# Fitting a minibinder to an arginine-rich surface

An arginine on a target loop meets the binder between a pair of aspartates, with a valine resting against it. It belongs to a largely positive site on a bacterial dinitrogenase iron-molybdenum cofactor biosynthesis protein, the target of this 90-residue minibinder. None of these binders has been made or tested; all structures and binding effects are predictions.

Target sequence: MKVAIPINRPREGGDYRVSSHFGKAFGFLIVDTESGEKRFVENPRNSLKLTHGAGKLIAQLFEREGISAVLLKEIGRGAFKHLKERGIEIYLIPKEVKEADKVLKMFKERKLAILEAPNEEETH

Starting binder: SLKNSMKKAKKKIKKMKKPDDYVDEIQEIVQAYLPNLNYSIVIDIILELAKESPLMNIKELKQFFKGAKTIDEAMDGFLKYVKKVKKRLQ

This is the structural model for those sequences.
């Protein structure tokens, strides 16, 4: 299966770092859990210079990439709806975990809880 | 707002002991507000937040922005500086 993790700007020679944001993340690490293949994809928000509303575009990207699950720290109502409408499951990363490789290990060990509702407060 | 995000970040940064956590905080603020920023404002954000960190030398950090003309170049300069800081802490 393929999973996505929101990540910060990749660092030379370093591990991928989990972003606290979903819609405003720099990009996403896409991992095929069967092959172990990892691919970085930039957030479509960046080139379109969006201040808001990236959740739909990200969900469409995930659908095109065949993403089955997203591992994340926070997600707003709009983005949550767009993912759930496409059958994408949402798993919660513990606040203290910042390395994508550790998140992937926890996911494979079934240590991540399913997120049942949006958990980011919307600002107007 | 950028102002509120900067306030929260400064509070967190004062307590941070690991350079990677500090980089995460700065990257996420810059990324959150990116459509409204230029490279000069990004440099100002980085320097303002670096003042709160016990790990950063502002005078030294400024040298890593020399010649930067884009946001990517400013961020790359910052990351190069942090790589140097990490080497010193080893």
């Amino acid at each position: 299966m393929k999973v996505a993790i929101p990540i910060n700007r990749p660092r030379e020679g370093g591990d991928y770092r989990v972003s606290s944001h979903f819609g405003k993340a720099f990009g996403f690490l896409i991992v095929d859990t069967e092959s172990g293949e990892k691919r970085f994809v930039e957030n479509p928000r960046n080139s379109l210079k969006l201040t808001h509303g990236a959740g739909k575009l990200i969900a469409q990207l995930f659908e095109r990439e065949g993403i089955s699950a997203v591992l994340l720290k926070e997600i707003g109502r709009g983005a949550f709806k767009h993912l759930k409408e496409r059958g994408i499951e949402i798993y919660l990363i513990p606040k203290e975990v910042k390395e994508a490789d550790k998140v992937l290990k926890m996911f494979k060990e079934r240590k991540l809880a399913i997120l049942e509702a949006p958990n980011e407060e919307e600002t107007h | 707002s950028l102002k509120n995000s900067m306030k929260k970040a400064k509070k967190k940064i004062k307590k941070m002991k690991k350079p990677d956590d500090y980089v995460d905080e700065i990257q996420e603020i810059v990324q959150a507000y990116l459509p409204n920023l230029n490279y000069s404002i990004v440099i100002d954000i980085i320097l303002e937040l670096a003042k709160e960190s016990p790990l950063m030398n502002i005078k030294e950090l400024k040298q890593f922005f020399k010649g930067a003309k884009t946001i990517d170049e400013a961020m790359d300069g910052f990351l190069k500086y942090v790589k140097k800081v990490k080497k010193r802490l080893q």

That arginine is the target's Arg11, and Arg9 and Arg17 lie nearby. The binder faces the site with helix 2, supported by helix 5. Each trial is compared with the reference, the best design so far, which is initially the starting binder.

## The target's loops and the helices facing them

The first trial tries E28A in helix 2, and modelled binding drops. The binder's Glu28 hydrogen-bonds to target Asn8 and Ser20 and lies against Ser19, whereas alanine only grazes target Ser20 and His21. A methyl group probably lacks both the reach and the acceptor atoms this polar patch calls for.

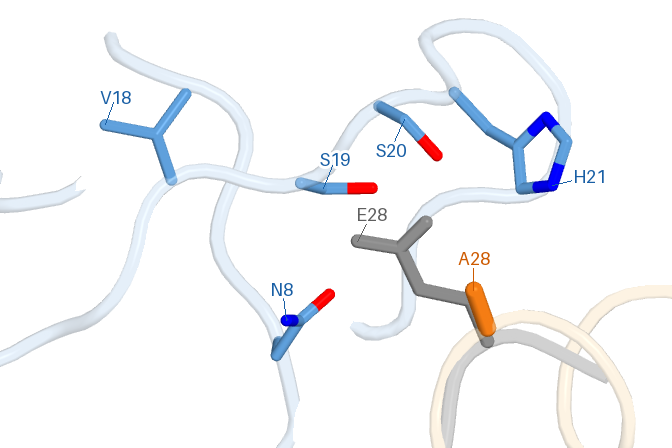
E28A beside target Asn8, Ser19, Ser20 and His21, with the old side chain gray, the new one orange and target residues blue. These views use one predicted model apiece and draw its polar contacts as dashes; the text goes by what most predictions agree on, which may be fewer bonds.

Applied to helix 5, M75W is predicted to be neutral for binding. Tryptophan rests against target Arg9 as methionine does, so the larger surface seems to add little. Met75 stays in the binder.

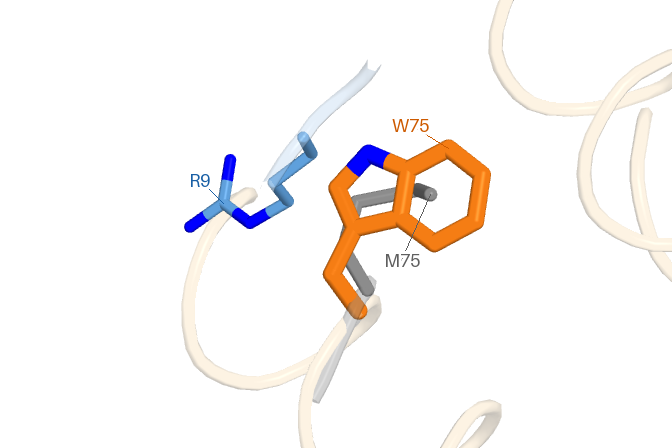
M75W beside target Arg9.

For Q27R, the computed call is far worse. The binder's Gln27 hydrogen-bonds to target Arg11 and the backbone of Arg9, while the variant cannot be placed reliably on the target. Repulsion from those arginines is a likely cause.

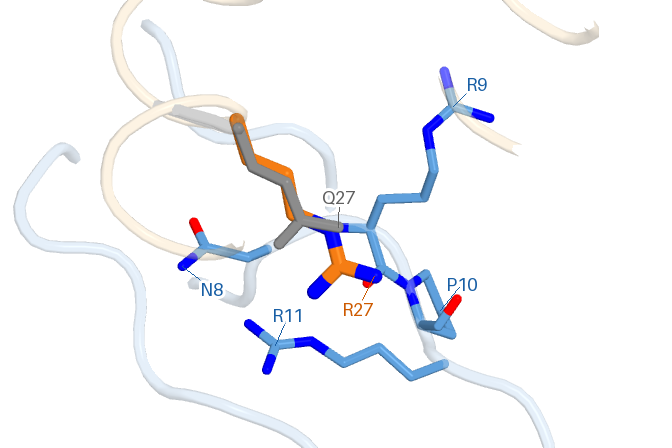
Q27R, overlaid on the reference pose, with target Asn8, Arg9, Pro10 and Arg11.

D24E probably brings a large loss in predicted affinity. The binder's Asp24 forms salt bridges with target Arg11 and Arg17 and a hydrogen bond with Asn8. The variant yields no dependable arrangement to inspect, but because the charge is unchanged, the extra methylene may push the carboxylate out of register.

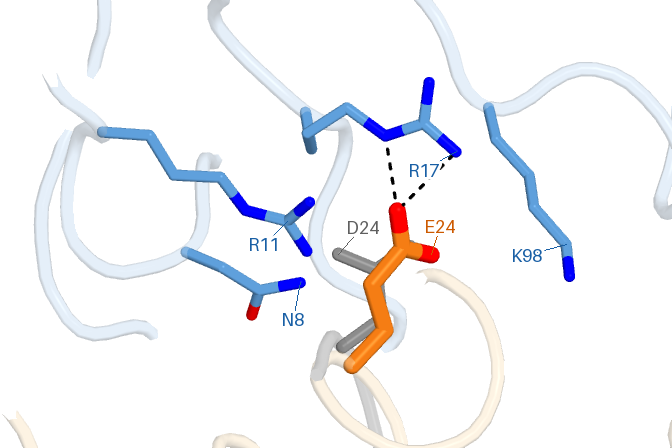
D24E among target Asn8, Arg11, Arg17 and Lys98.

With D24R, modelled binding drops sharply. The binder's placement is again uncertain. Arginine is both longer than aspartate and opposite in charge, so it presumably trades the salt bridges for repulsion from target Arg11 and Arg17.

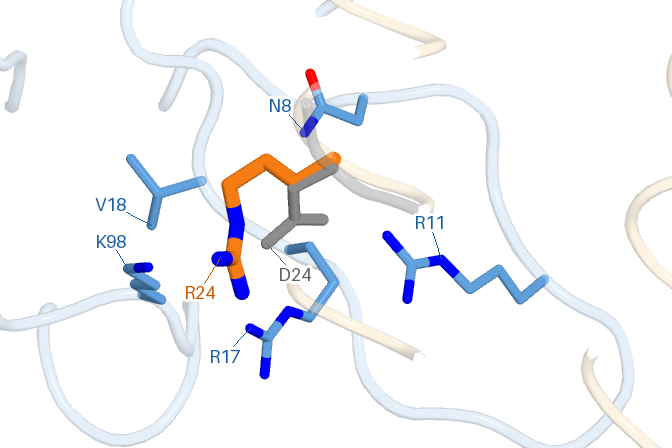
D24R, overlaid on the reference pose, with target Asn8, Arg11, Arg17 and Lys98.

## Between target Phe26 and Arg9

Q31R is predicted to be detrimental to binding. The binder's Gln31 lies against target Ala25 and Phe26 and hydrogen-bonds to Asn46 and the Ala25 backbone. Arginine preserves much of this but brings a positive charge near target Arg45, while binder Glu28 loses a hydrogen bond to target Ser20. Either change could contribute.

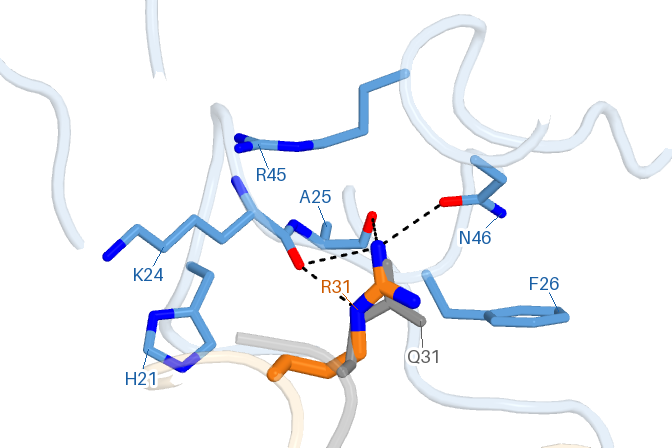
Q31R near target Lys24, Ala25, Phe26, Arg45 and Asn46.

For Q27D, the computed call is far better. In place of the glutamine's hydrogen bonds, binder Asp27 nestles against target Asn8 and Arg9 and forms a salt bridge with Arg9. Binder Glu28 also gains contact with target His21. A short acid appears well suited to this positive loop, and the Q27D design becomes the reference.

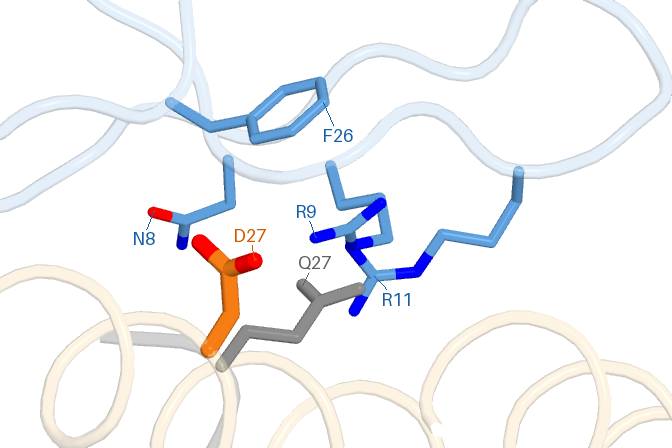
Q27D near target Asn8, Arg9, Arg11 and Phe26.

On this new reference, M75Y reads as a large loss in predicted affinity. Tyrosine still leans on target Arg9, but binder Asp27 loses its packing and salt bridge with that arginine and pairs with target Arg11 instead. The ring may disturb how the two binder helices share target Arg9. Size alone is a doubtful explanation, since tryptophan is tolerated, although in the starting design.

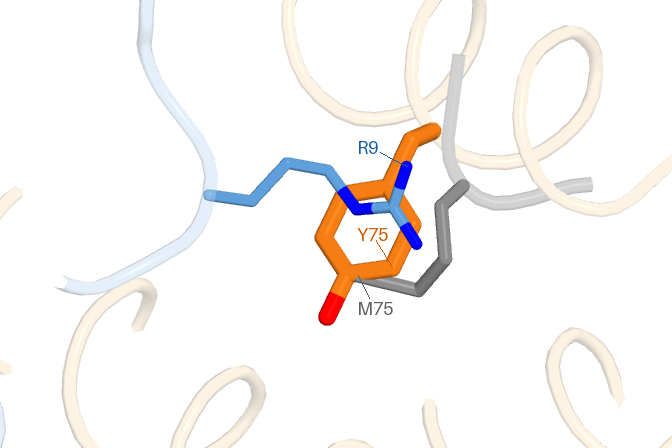
M75Y beside target Arg9.

## Helix 2 opposite target Arg45 and Asn46

The next trial tries L34V, and modelled binding falls steeply. The binder's Leu34 reaches target Asn46, whereas valine only brushes target Arg45, and binder Asp27 loses its salt bridge. Valine is shorter and, being branched near the backbone, less comfortable in a helix; both properties may matter.

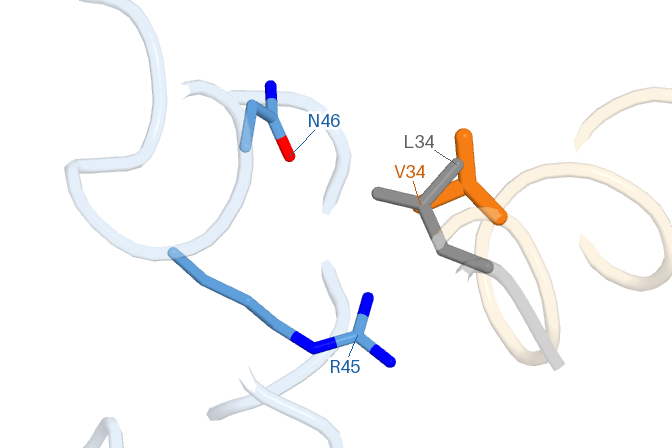
L34V beside target Arg45 and Asn46.

Q31N is expected to weaken binding. Asparagine still touches target Phe26 but gives up the hydrogen bonds to target Asn46 and the backbones of Lys24 and Ala25. The same amide on a shorter stem apparently cannot reach them.

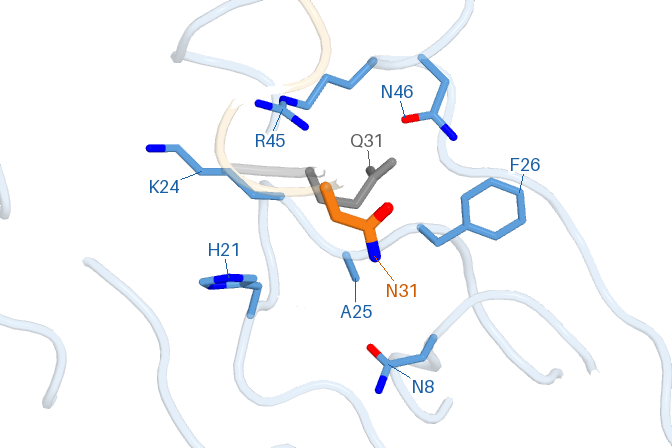
Q31N near target Lys24, Ala25, Phe26, Arg45 and Asn46.

For Q31M, the prediction is no real difference. Methionine gives up those same hydrogen bonds and stays against target Phe26, while binder Asp27 gains a hydrogen bond to the target's Arg9 backbone. A flexible nonpolar chain may compensate through packing in a way asparagine cannot. The reference keeps Gln31.

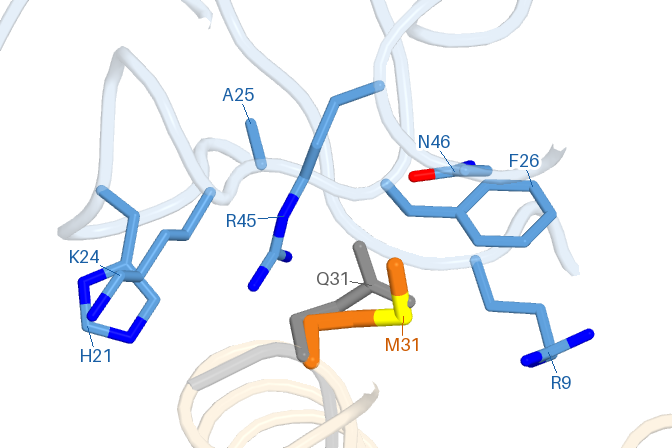
Q31M near target Lys24, Ala25, Phe26, Arg45 and Asn46.

## Along helix 2, from target Arg11 to Phe26

V23G probably leaves predicted affinity about where it is. The binder's Val23 sits against target Arg11, which glycine scarcely reaches. Elsewhere, binder Asp20 gains a salt bridge with target Arg17 while binder Gln31 loses its hydrogen bonds to the target backbone, so gains and losses may cancel. The substitution is not carried forward.

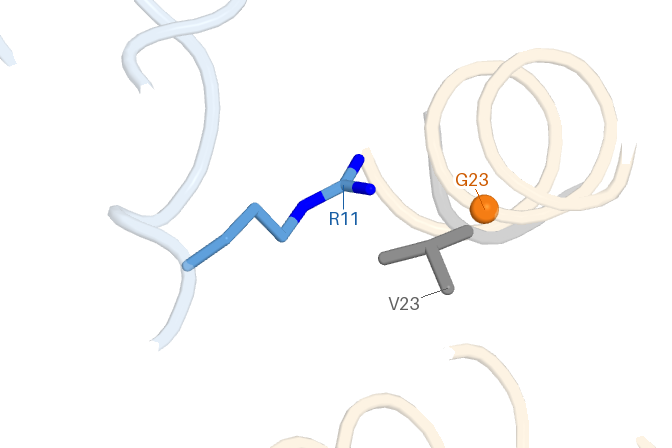
V23G beside target Arg11.

With A32M, modelled binding declines. The binder's Ala32 makes only glancing contact, whereas methionine settles against target His21. However, binder Glu28 loses its backbone hydrogen bond to that histidine, and binder Asp27 shifts from target Arg9 to Arg11. The added bulk seems to cost more than it contributes.

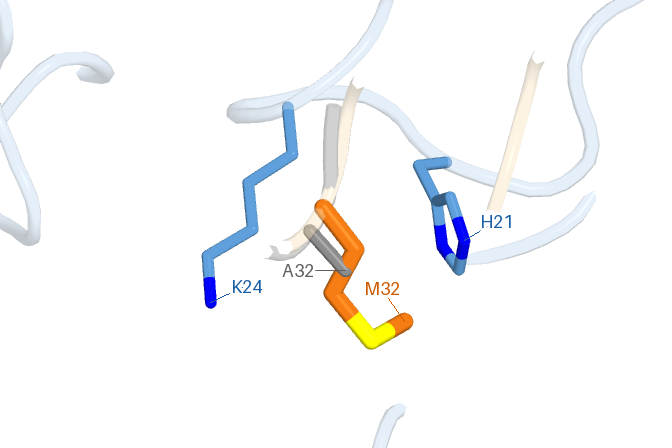
A32M beside target His21 and Lys24.

Q31Y is predicted to hurt binding. Tyrosine lies against target Phe26 and Asn46 and hydrogen-bonds to Arg9, but the glutamine's side-chain hydrogen bonds disappear, as does binder Asp27's salt bridge. Since methionine manages without those hydrogen bonds, the rigid ring or its approach to target Arg9 is the likelier problem.

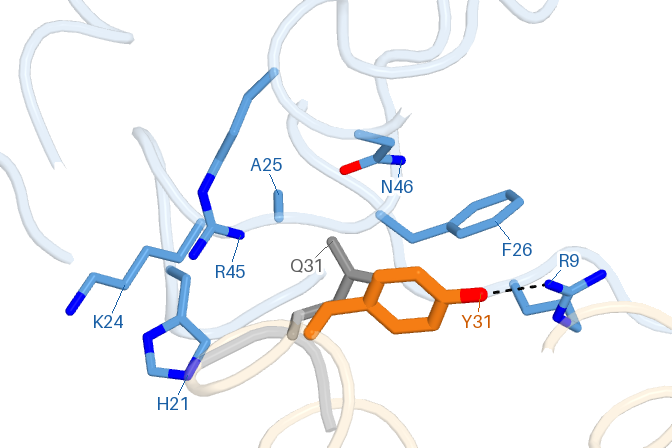
Q31Y near target Arg9, Phe26, Arg45 and Asn46.

## Around target Arg9 and Arg11

For M75Q, the computed call is worse. Glutamine remains against target Arg9, but that arginine now pairs with binder Asp76 and loses contact with binder Asp27. As with tyrosine at this position, the harm may be indirect, arising from a rearrangement around the arginine.

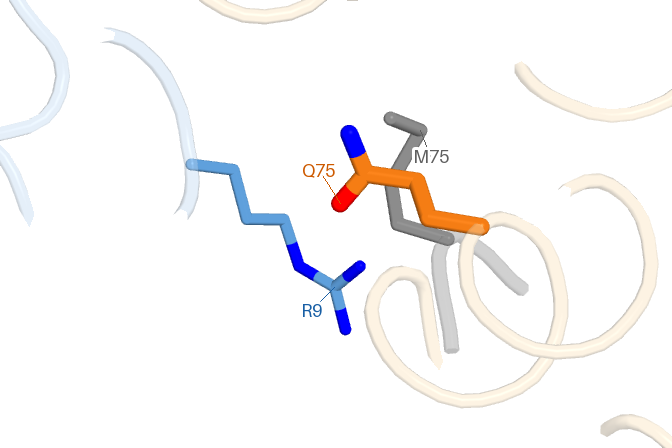
M75Q beside target Arg9.

D27L reads as a probable loss in predicted affinity. Leucine cannot form the aspartate's salt bridge and only skims target Asn8, Arg9 and Arg11. A nonpolar side chain seems to offer this loop little, and the reference keeps Asp27.

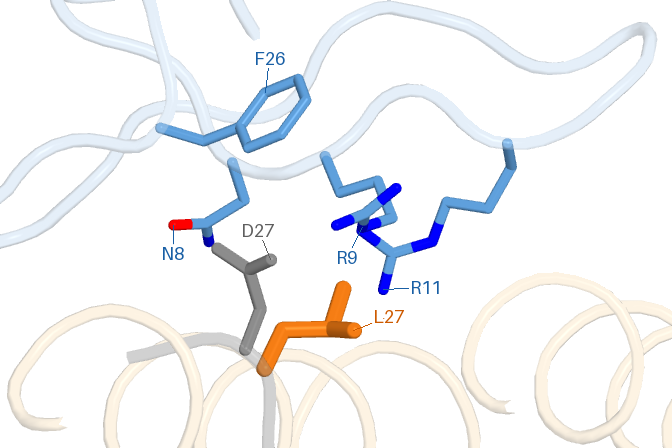
D27L near target Asn8, Arg9, Arg11 and Phe26.

When D20E is tried, modelled binding drops sharply. The binder retains its backbone hydrogen bond to target Arg11, but the salt bridge from this position is gone, and binder Leu79 loses contact with target Arg9. As at binder position 24, the right charge on a longer side chain appears insufficient.

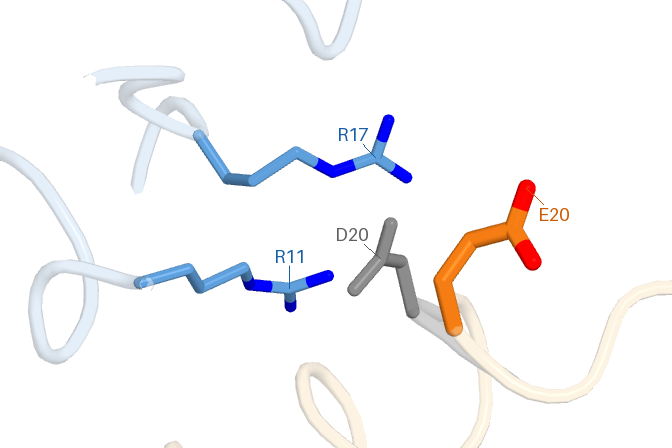
D20E beside target Arg11 and Arg17.

Applied to the reference, V23A is predicted to be beneficial for binding. Alanine hardly meets target Arg11, but binder Leu79 now rests against that arginine. Binder Asp27 exchanges its salt bridge with target Arg9 for a hydrogen bond to that residue's backbone. Alanine may leave room for helix 5 while supporting helix 2 better than glycine does, which would fit glycine's neutral result. V23A is carried forward.

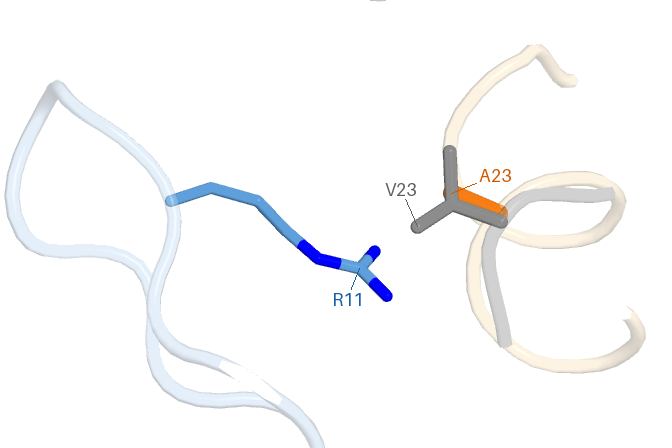
V23A beside target Arg11.

## The whole interface

The best design overall is Q27D+V23A, which is predicted to bind far better than the start and has a confidently modelled interface.

Final binder: SLKNSMKKAKKKIKKMKKPDDYADEIDEIVQAYLPNLNYSIVIDIILELAKESPLMNIKELKQFFKGAKTIDEAMDGFLKYVKKVKKRLQ

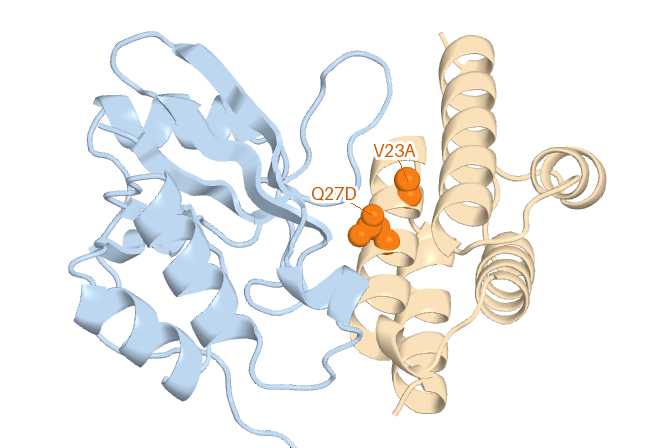
The final complex, with the target pale blue, the binder pale orange and the substituted binder side chains, Ala23 and Asp27, as orange spheres.

The predictions favor an acidic face on helix 2, with side-chain length matched to each position. Binder positions 20 and 24 prefer aspartate over glutamate beside target Arg11 and Arg17. Binder position 27 also does best with aspartate, perhaps for its close polar fit against target Asn8 and Arg9, since its salt bridge is absent from the best design. Binder Glu28 supplies the reach to target Asn8 and Ser20. The binder's Asp21, Asp72 and Lys83 form further modelled salt bridges, though no trial tests them.

Around these charges, the predictions favor alanine at binder positions 23 and 32, glutamine or methionine at 31 against target Phe26, leucine at 34 against target Asn46, and methionine at 75 against target Arg9. They argue against arginine at binder positions 24, 27 and 31, nonpolar replacements for the acids at 27 and 28, and tyrosine or glutamine at 75, where a substitution can keep its own contact yet unsettle one on the neighboring helix.